# Minibinder mutations against a bacterial N-acetyltransferase domain-containing protein

The starting design is a 63-residue minibinder that lays three strands and a loop against a mostly loop-built surface of the target, a bacterial N-acetyltransferase domain-containing protein. Every structure and binding outcome here comes from computation, and nothing is measured.

Target: MLWPERLVNAPPPVDLAAGYELCVFQDSDLPGYLALMESAGFIGWTPEKFMQNSGGALPDGIFVIKHVASGAVVATAMANHRAQPLHRFGGELGWVGASPAHQGKGLGRAVCSNVVRCLLERHYRRIYLQTDDWRLAAVKTYLGMGFVPFLHAEDMPERWRAVCAQLKWPFTPDVWPQVVRKVEEQKPA

Starting design: MEEEKEYTFYMTFLDKKGYVAEEREVKIKEKNQDKAIKKAKKIEKEIKKKNGYSRSYLNYLKE

Folding the sequences together gives this model.
């Protein structure tokens, strides 16, 4: 999904529920961060895996939401530097995790909105995320924030038709960004 | 003669304030990706030093 060009000068608001605090990740947060990621379905994260997955993070670009009463880390997202052929000089909204025990409070939206603001403030022009079709709650959040589908392959219109039908979201592929050129045969040599 | 391939690298440089200051797409012809990466890392380091950038990123599609 892409952050649309029309919203480059309209950073998303960060609306945080009472009883929660949004912070920049500190090394002391790592045990709570790993516990959160496991609870959110990211199995097998060790400190070494965290170091690998955060290698592209911007300085102070890892954000956590803490539950004030318990001190628990309950949501996270990362502002990643991640360029690739489809996203030249791209900034990625990555490694999004939210505690199932704290759902329905807008925490995922708040931390993801903070990442988009971070990337925009740092002068990223290409802001994107990658997610799976089956992550419908997350996709609904990203659409509600202002992210739009990116039609980068021939099967994308039909996949987004199915997703939009399940979410009752308008299916408008003609206004979404796409790769309109003929499909080229490209594999790394 | 070994056939050379063209390898594409994306370089982004942050200024001392942590903002994107420069973006480069660099194409390198070499015999293999490992040699191309070595050249790309050298170019990245030279640009970072010459301009006093605080951080740089090198990205490419791994074979």
């Amino acid at each position: 999904m892409l952050w649309p060009e029309r919203l480059v000068n309209a950073p998303p608001p960060v609306d945080l529920a009472a009883g929660y605090e949004l912070c920049v990740f500190q090394d002391s947060d790592l045990p709570g961060y790993l516990a959160l990621m496991e609870s959110a379905g990211f199995i097998g994260w060790t400190p070494e895996k965290f170091m690998q997955n955060s290698g592209g993070a911007l300085p102070d670009g890892i954000f956590v939401i803490k539950h004030v009463a318990s001190g628990a880390v309950v949501a996270t997202a990362m502002a990643n530097h991640r360029a690739q052929p489809l996203h030249r000089f791209g900034g990625e909204l990555g490694w999004v995790g939210a505690s199932p025990a704290h759902q329905g409070k807008g925490l995922g939206r708040a931390v993801c909105s903070n990442v988009v603001r971070c990337l925009l403030e740092r002068h990223y022009r290409r802001i994107y995320l990658q997610t799976d079709d089956w992550r419908l709650a997350a996709v609904k959040t990203y659409l509600g924030m202002g992210f739009v589908p990116f039609l980068h392959a021939e099967d994308m219109p039909e996949r987004w038709r199915a997703v939009c039908a399940q979410l009752k979201w308008p299916f408008t592929p003609d206004v979404w960004p796409q790769v309109v050129r003929k499909v080229e045969e490209q594999k790394p040599a | 003669m070994e056939e050379e391939k063209e390898y594409t690298f994306y370089m982004t440089f942050l200024d001392k304030k942590g903002y994107v200051a420069e973006e480069r797409e660099v194409k390198i012809k070499e015999k293999n990706q490992d040699k191309a990466i070595k050249k790309a890392k050298k170019i990245e380091k030279e640009i970072k030093k010459k301009n006093g950038y605080s951080r740089s990123y090198l990205n490419y599609l791994k074979e």

On the binder's first strand, Y10 packs against target Q84, P85, R88 and F89, T12 against H81, and L14 against P59. The following loop, G18 to V20, lies along target R122 to Y124, with V20 hydrogen-bonded to R122 backbone to backbone. On the second strand, E23 rests on target F89 and E25 forms a salt bridge with R88. On the third, R55, Y57 and N59 hydrogen-bond to the target's G55 backbone, A57 backbone and H81, respectively.

Each mutant is built on and compared with the parent, meaning the best design so far.

Mutant 1. T to I at position 12 underperforms in silico. The parent's threonine packs against target H81, while the mutant cannot be placed with confidence. Isoleucine is larger and lacks the hydroxyl, so this spot may prefer a small or polar side chain. T12 stays.

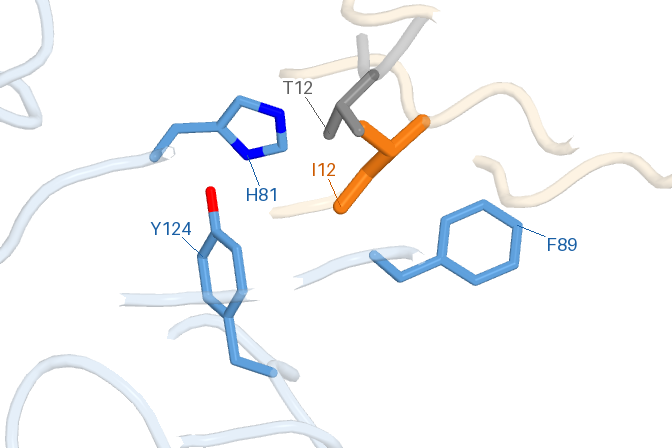
T to I at position 12 near target H81, F89 and Y124, with the old side chain gray, the new one orange and target residues blue. Dashes in these pictures mark polar contacts in a single prediction; the text goes by what most predictions agree on, which may be fewer bonds.

Mutant 2. R to K at position 55 is predicted to be harmful. Arginine on the third strand hydrogen-bonds to the backbone of target G55, and with lysine the pose becomes uncertain. Lysine keeps the charge but lacks arginine's broad, flat end, suggesting that charge alone is insufficient. The parent stands.

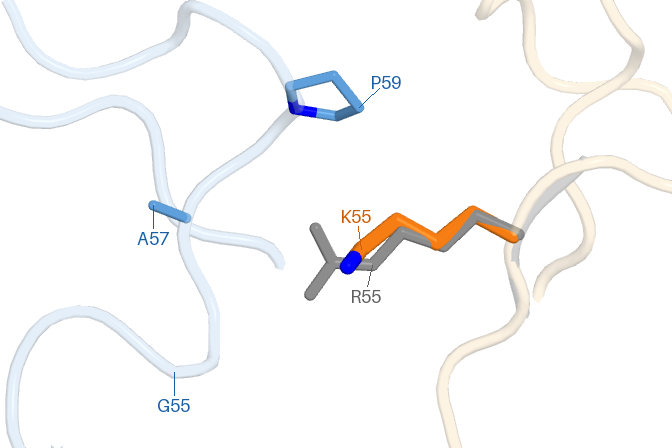
R to K at position 55 near target G55, A57 and P59.

Mutant 3. E to R at position 23 leaves the modelled interface about as good as before. Arginine keeps glutamate's packing on target F89 and adds a hydrogen bond to the H123 backbone, while binder R55 picks up target P59. These additions bring no clear benefit, and E23 remains.

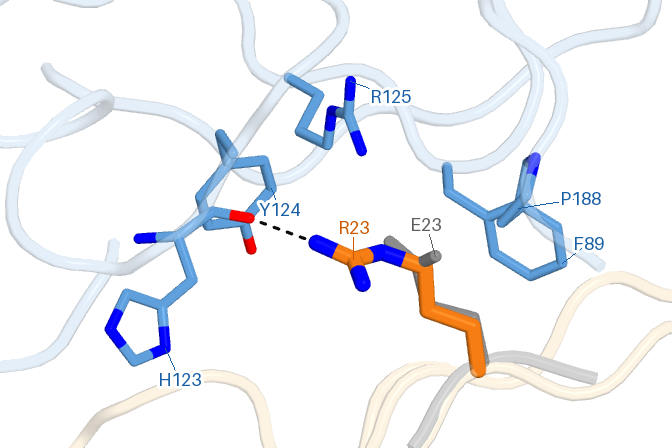
E to R at position 23 near target F89, H123, Y124 and R125.

Mutant 4. With E to K at position 23 and K to L at position 62, the modelled interface deteriorates. In the parent, E23 lies against target F89 and loop residue K62 has no lasting contact. The mutant yields no reliable pose, so neither mutation can be singled out. Both are dropped.

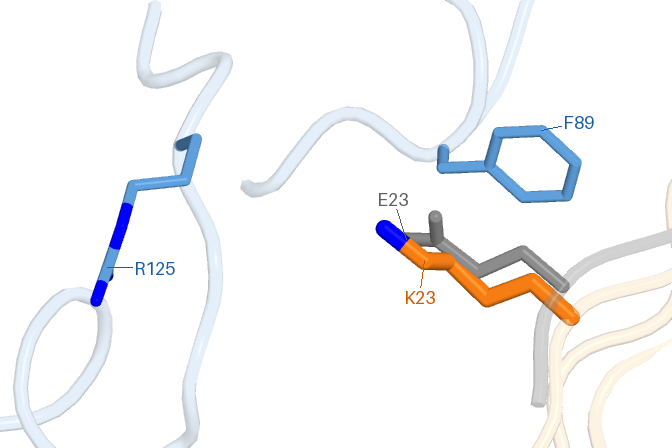
E to K at position 23 near target F89 and R125.

Mutant 5. E to N at position 63 is predicted to be harmless. The binder's last residue makes no stable contact in either form, which probably explains why removing its side-chain charge matters little. The parent is unchanged.

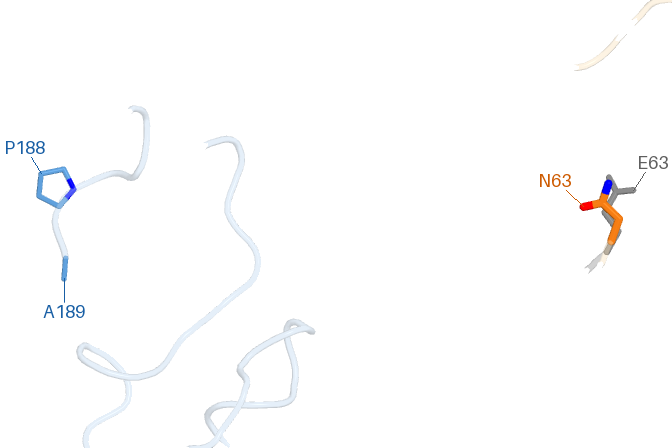
E to N at position 63 near target P188 and A189.

Mutant 6. K to A at position 5 with L to M at position 61 performs on a par with the parent in silico. Position 5, on the first strand, stays off the target. In the terminal loop, methionine reaches target P85 where leucine has no regular partner, but the pair gains nothing overall and is not kept.

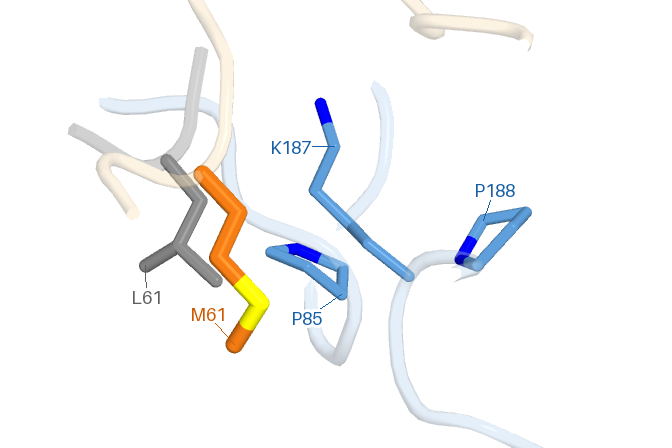
L to M at position 61 near target P85, K187 and P188.

Mutant 7. Y to R at position 19 outperforms the parent in silico. Both side chains pack from the loop against target R122 and H123, and neighboring binder V20 now touches H123 too. Arginine's flexible chain may let the loop settle closer, though the contacts do not fully explain a gain beside positively charged R122. This becomes the parent.

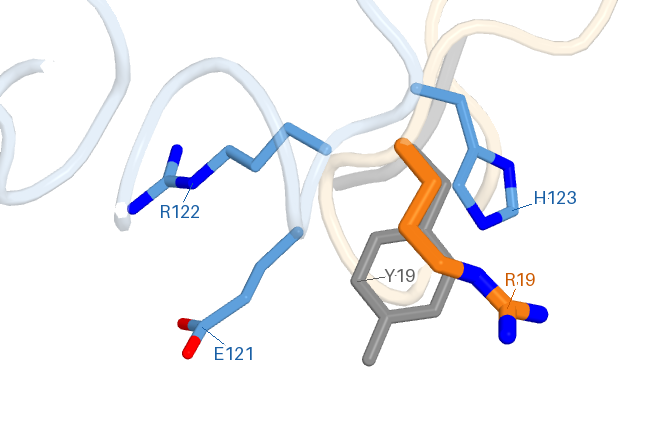
Y to R at position 19 near target E121, R122 and H123.

Mutant 8. The modelled interface improves with L to F at position 61. Leucine has no steady partner, whereas phenylalanine lies across target A83, Q84 and P85. A flat ring suits alanine and proline surfaces and plausibly covers more than methionine does. The gain comes despite losing binder E25's salt bridge to target R88 and binder Y57's hydrogen bond to the target A57 backbone. F61 is carried forward.

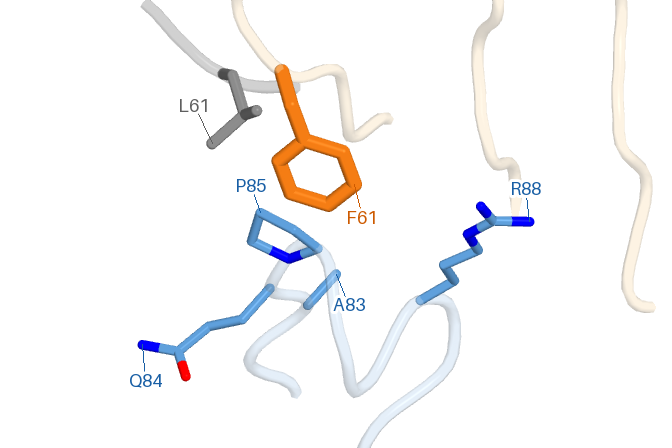
L to F at position 61 near target A83, Q84, P85 and R88.

Mutant 9. M to L at position 11 makes no appreciable difference in silico. Both residues only graze target F89 from the first strand, so this conservative hydrophobic swap has little interface to alter. M11 stays.

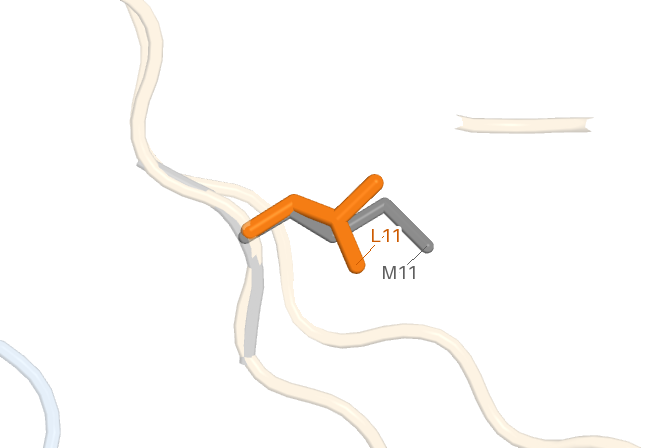
M to L at position 11, with no target residue close enough to draw.

Mutant 10. M to F at position 11 with E to R at position 23 is predicted to be very harmful. Position 11 loses its faint contact with target F89, and position 23 trades its packing on F89 for a glancing touch on R122. Leaving F89 may be costly, but this pair alone cannot show which mutation is responsible. Neither is kept.

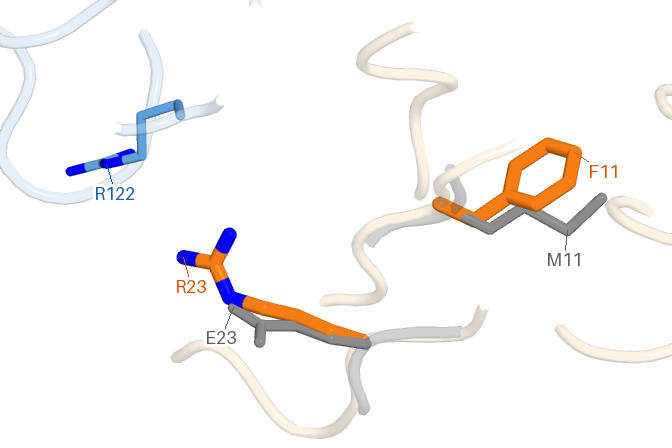
E to R at position 23 and M to F at position 11 with target R122, the parent superposed on the mutant's pose.

Mutant 11. Y to F at position 10 with L to K at position 14 underperforms by a wide margin in silico. In the parent, Y10 packs against target R88 and F89, and L14 against P59. The mutant has no dependable pose. Losing the hydroxyl or placing a charge against proline could each be at fault, and both are discarded.

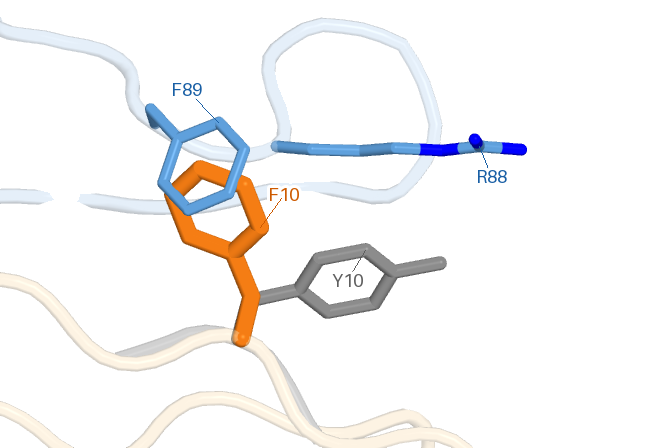
Y to F at position 10 near target R88 and F89, the mutant superposed on the parent's pose.

Mutant 12. Under T to W at position 12 and R to I at position 24, the modelled interface deteriorates sharply. Tryptophan keeps threonine's contact with target H81 and extends to F89, G90 and Y124, while position 24 skims F89 in both forms. As with isoleucine, bulk at position 12 may fit poorly, although the second mutation could contribute. The parent stands.

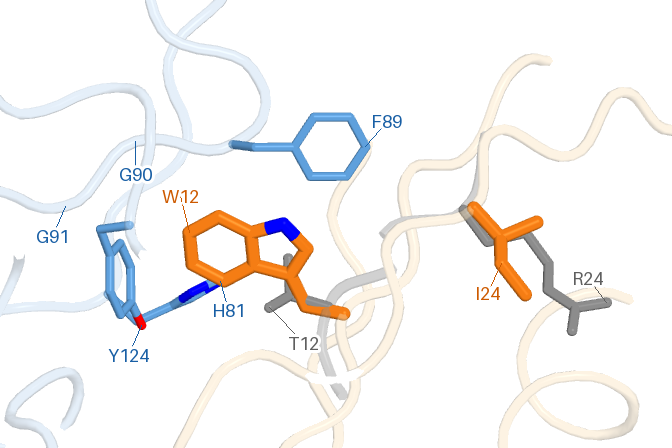
T to W at position 12 and R to I at position 24, with target H81, F89, G90 and Y124.

Mutant 13. E to R at position 23, alone on the parent carrying R19 and F61, is predicted to be strongly harmful. The binder adopts a different pose, in which arginine leaves target F89 and packs against the like-charged R122. Repulsion may contribute, though the same mutation is neutral in the starting design. It could by itself account for the drop in mutant 10. E23 remains.

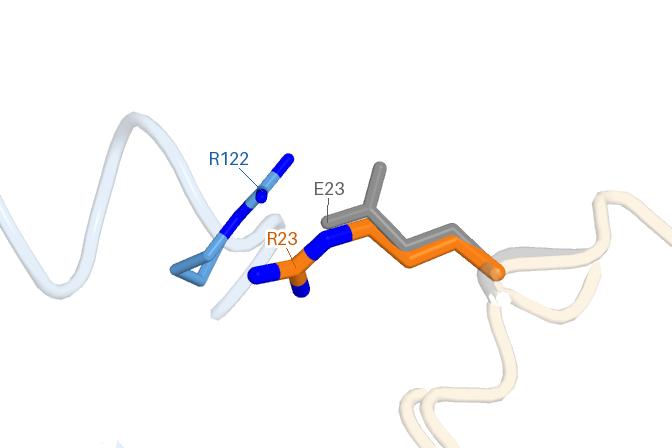
E to R at position 23 with target R122, the parent superposed on the mutant's pose.

Mutant 14. Y to R at position 57 heavily underperforms in silico. In this parent, tyrosine packs from the third strand against target L58 and H81. Arginine keeps H81, touches G56 and hydrogen-bonds to the G55 and A57 backbones, but loses L58. Those polar contacts apparently cannot replace an aromatic ring's packing. Y57 stays.

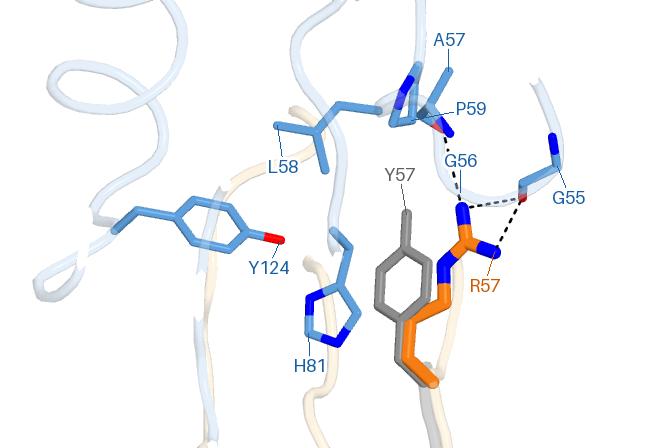
Y to R at position 57 near target G55, G56, A57, L58 and H81.

Mutant 15. G to A at position 18 with R to Y at position 55 is predicted to be helpful. Glycine only brushes target R122, whereas alanine packs against both R122 and P59. Tyrosine takes over the contact that arginine makes with P59 in this parent, and binder L14 loses its own. A methyl group and a ring may enclose the proline better, but their contributions cannot be separated. Both enter the parent.

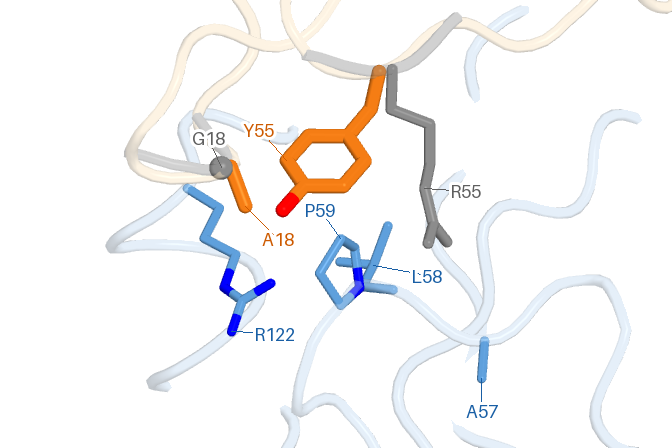
R to Y at position 55 and G to A at position 18 near target A57, L58, P59 and R122.

Mutant 16. M to L at position 11, on the new parent, is again predicted to be harmless. Either side chain makes only marginal contact with target F89, consistent with a peripheral role. The mutation is not adopted.

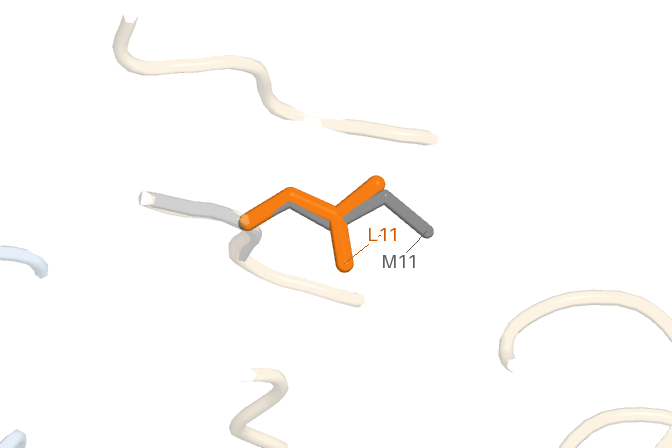
M to L at position 11, with no target residue within drawing distance.

Mutant 17. E to R at position 23, now alongside A18 and Y55, roughly matches the parent in silico. Arginine retains glutamate's packing on target F89 and hydrogen-bonds to the H123 backbone, and binder V20 gains a backbone hydrogen bond to H123. The contrast with mutant 13 suggests that the effect depends on whether the rest of the binder holds the pose. E23 is kept.

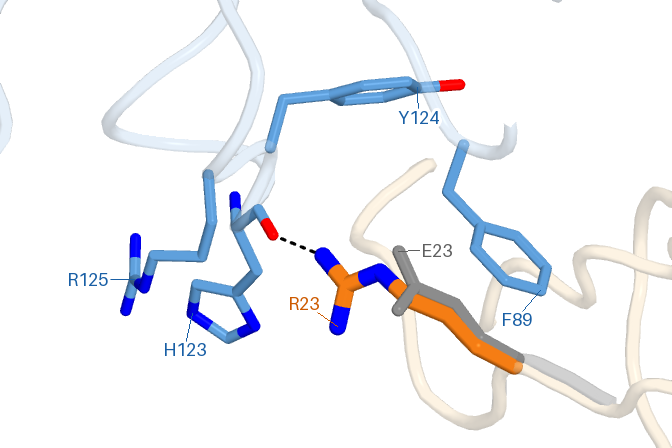
E to R at position 23 near target F89, H123, Y124 and R125.

The best design overall is mutant 15, which carries A18, R19, Y55 and F61. It far outperforms the starting design in silico, and its interface is predicted with confidence.

Final design: MEEEKEYTFYMTFLDKKARVAEEREVKIKEKNQDKAIKKAKKIEKEIKKKNGYSYSYLNYFKE

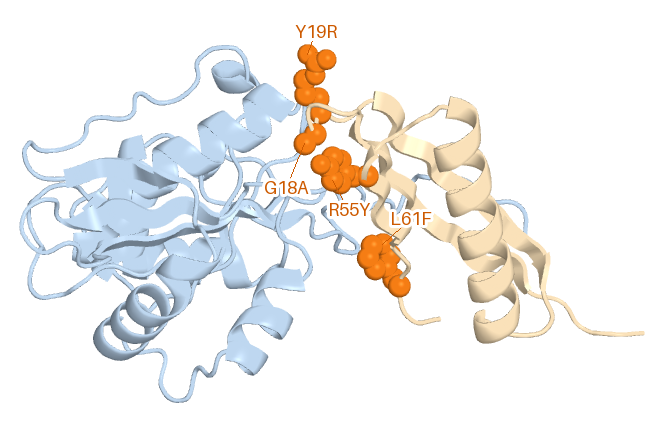
The final complex, with the target pale blue, the binder pale orange and side chains that differ from the start as orange spheres.

## What the target wants from a binder

The predictions favor aromatic packing on the target's loops: binder F61 over A83 to P85, and Y57 against L58 and H81. Binder Y10 on target R88 and F89, and Y55 on P59, fit this pattern, though neither is tested alone. Around target H81, the favored design keeps a small threonine at position 12 and a hydrogen bond from N59.

Along target R122 to Y124, the predictions favor arginine at binder position 19, with V20 keeping its backbone hydrogen bond to R122. A small alanine at position 18, supported only together with Y55, bridges target P59 and R122. Glutamate at position 23 maintains packing on target F89, and arginine there is neutral at best.

The models argue against larger hydrophobic residues at position 12, lysine at 55, arginine at 57, and phenylalanine at 10 combined with lysine at 14. Changes at positions 5 and 63, and leucine at 11, appear to matter little. Extra contacts or hydrogen bonds do not by themselves improve predicted binding.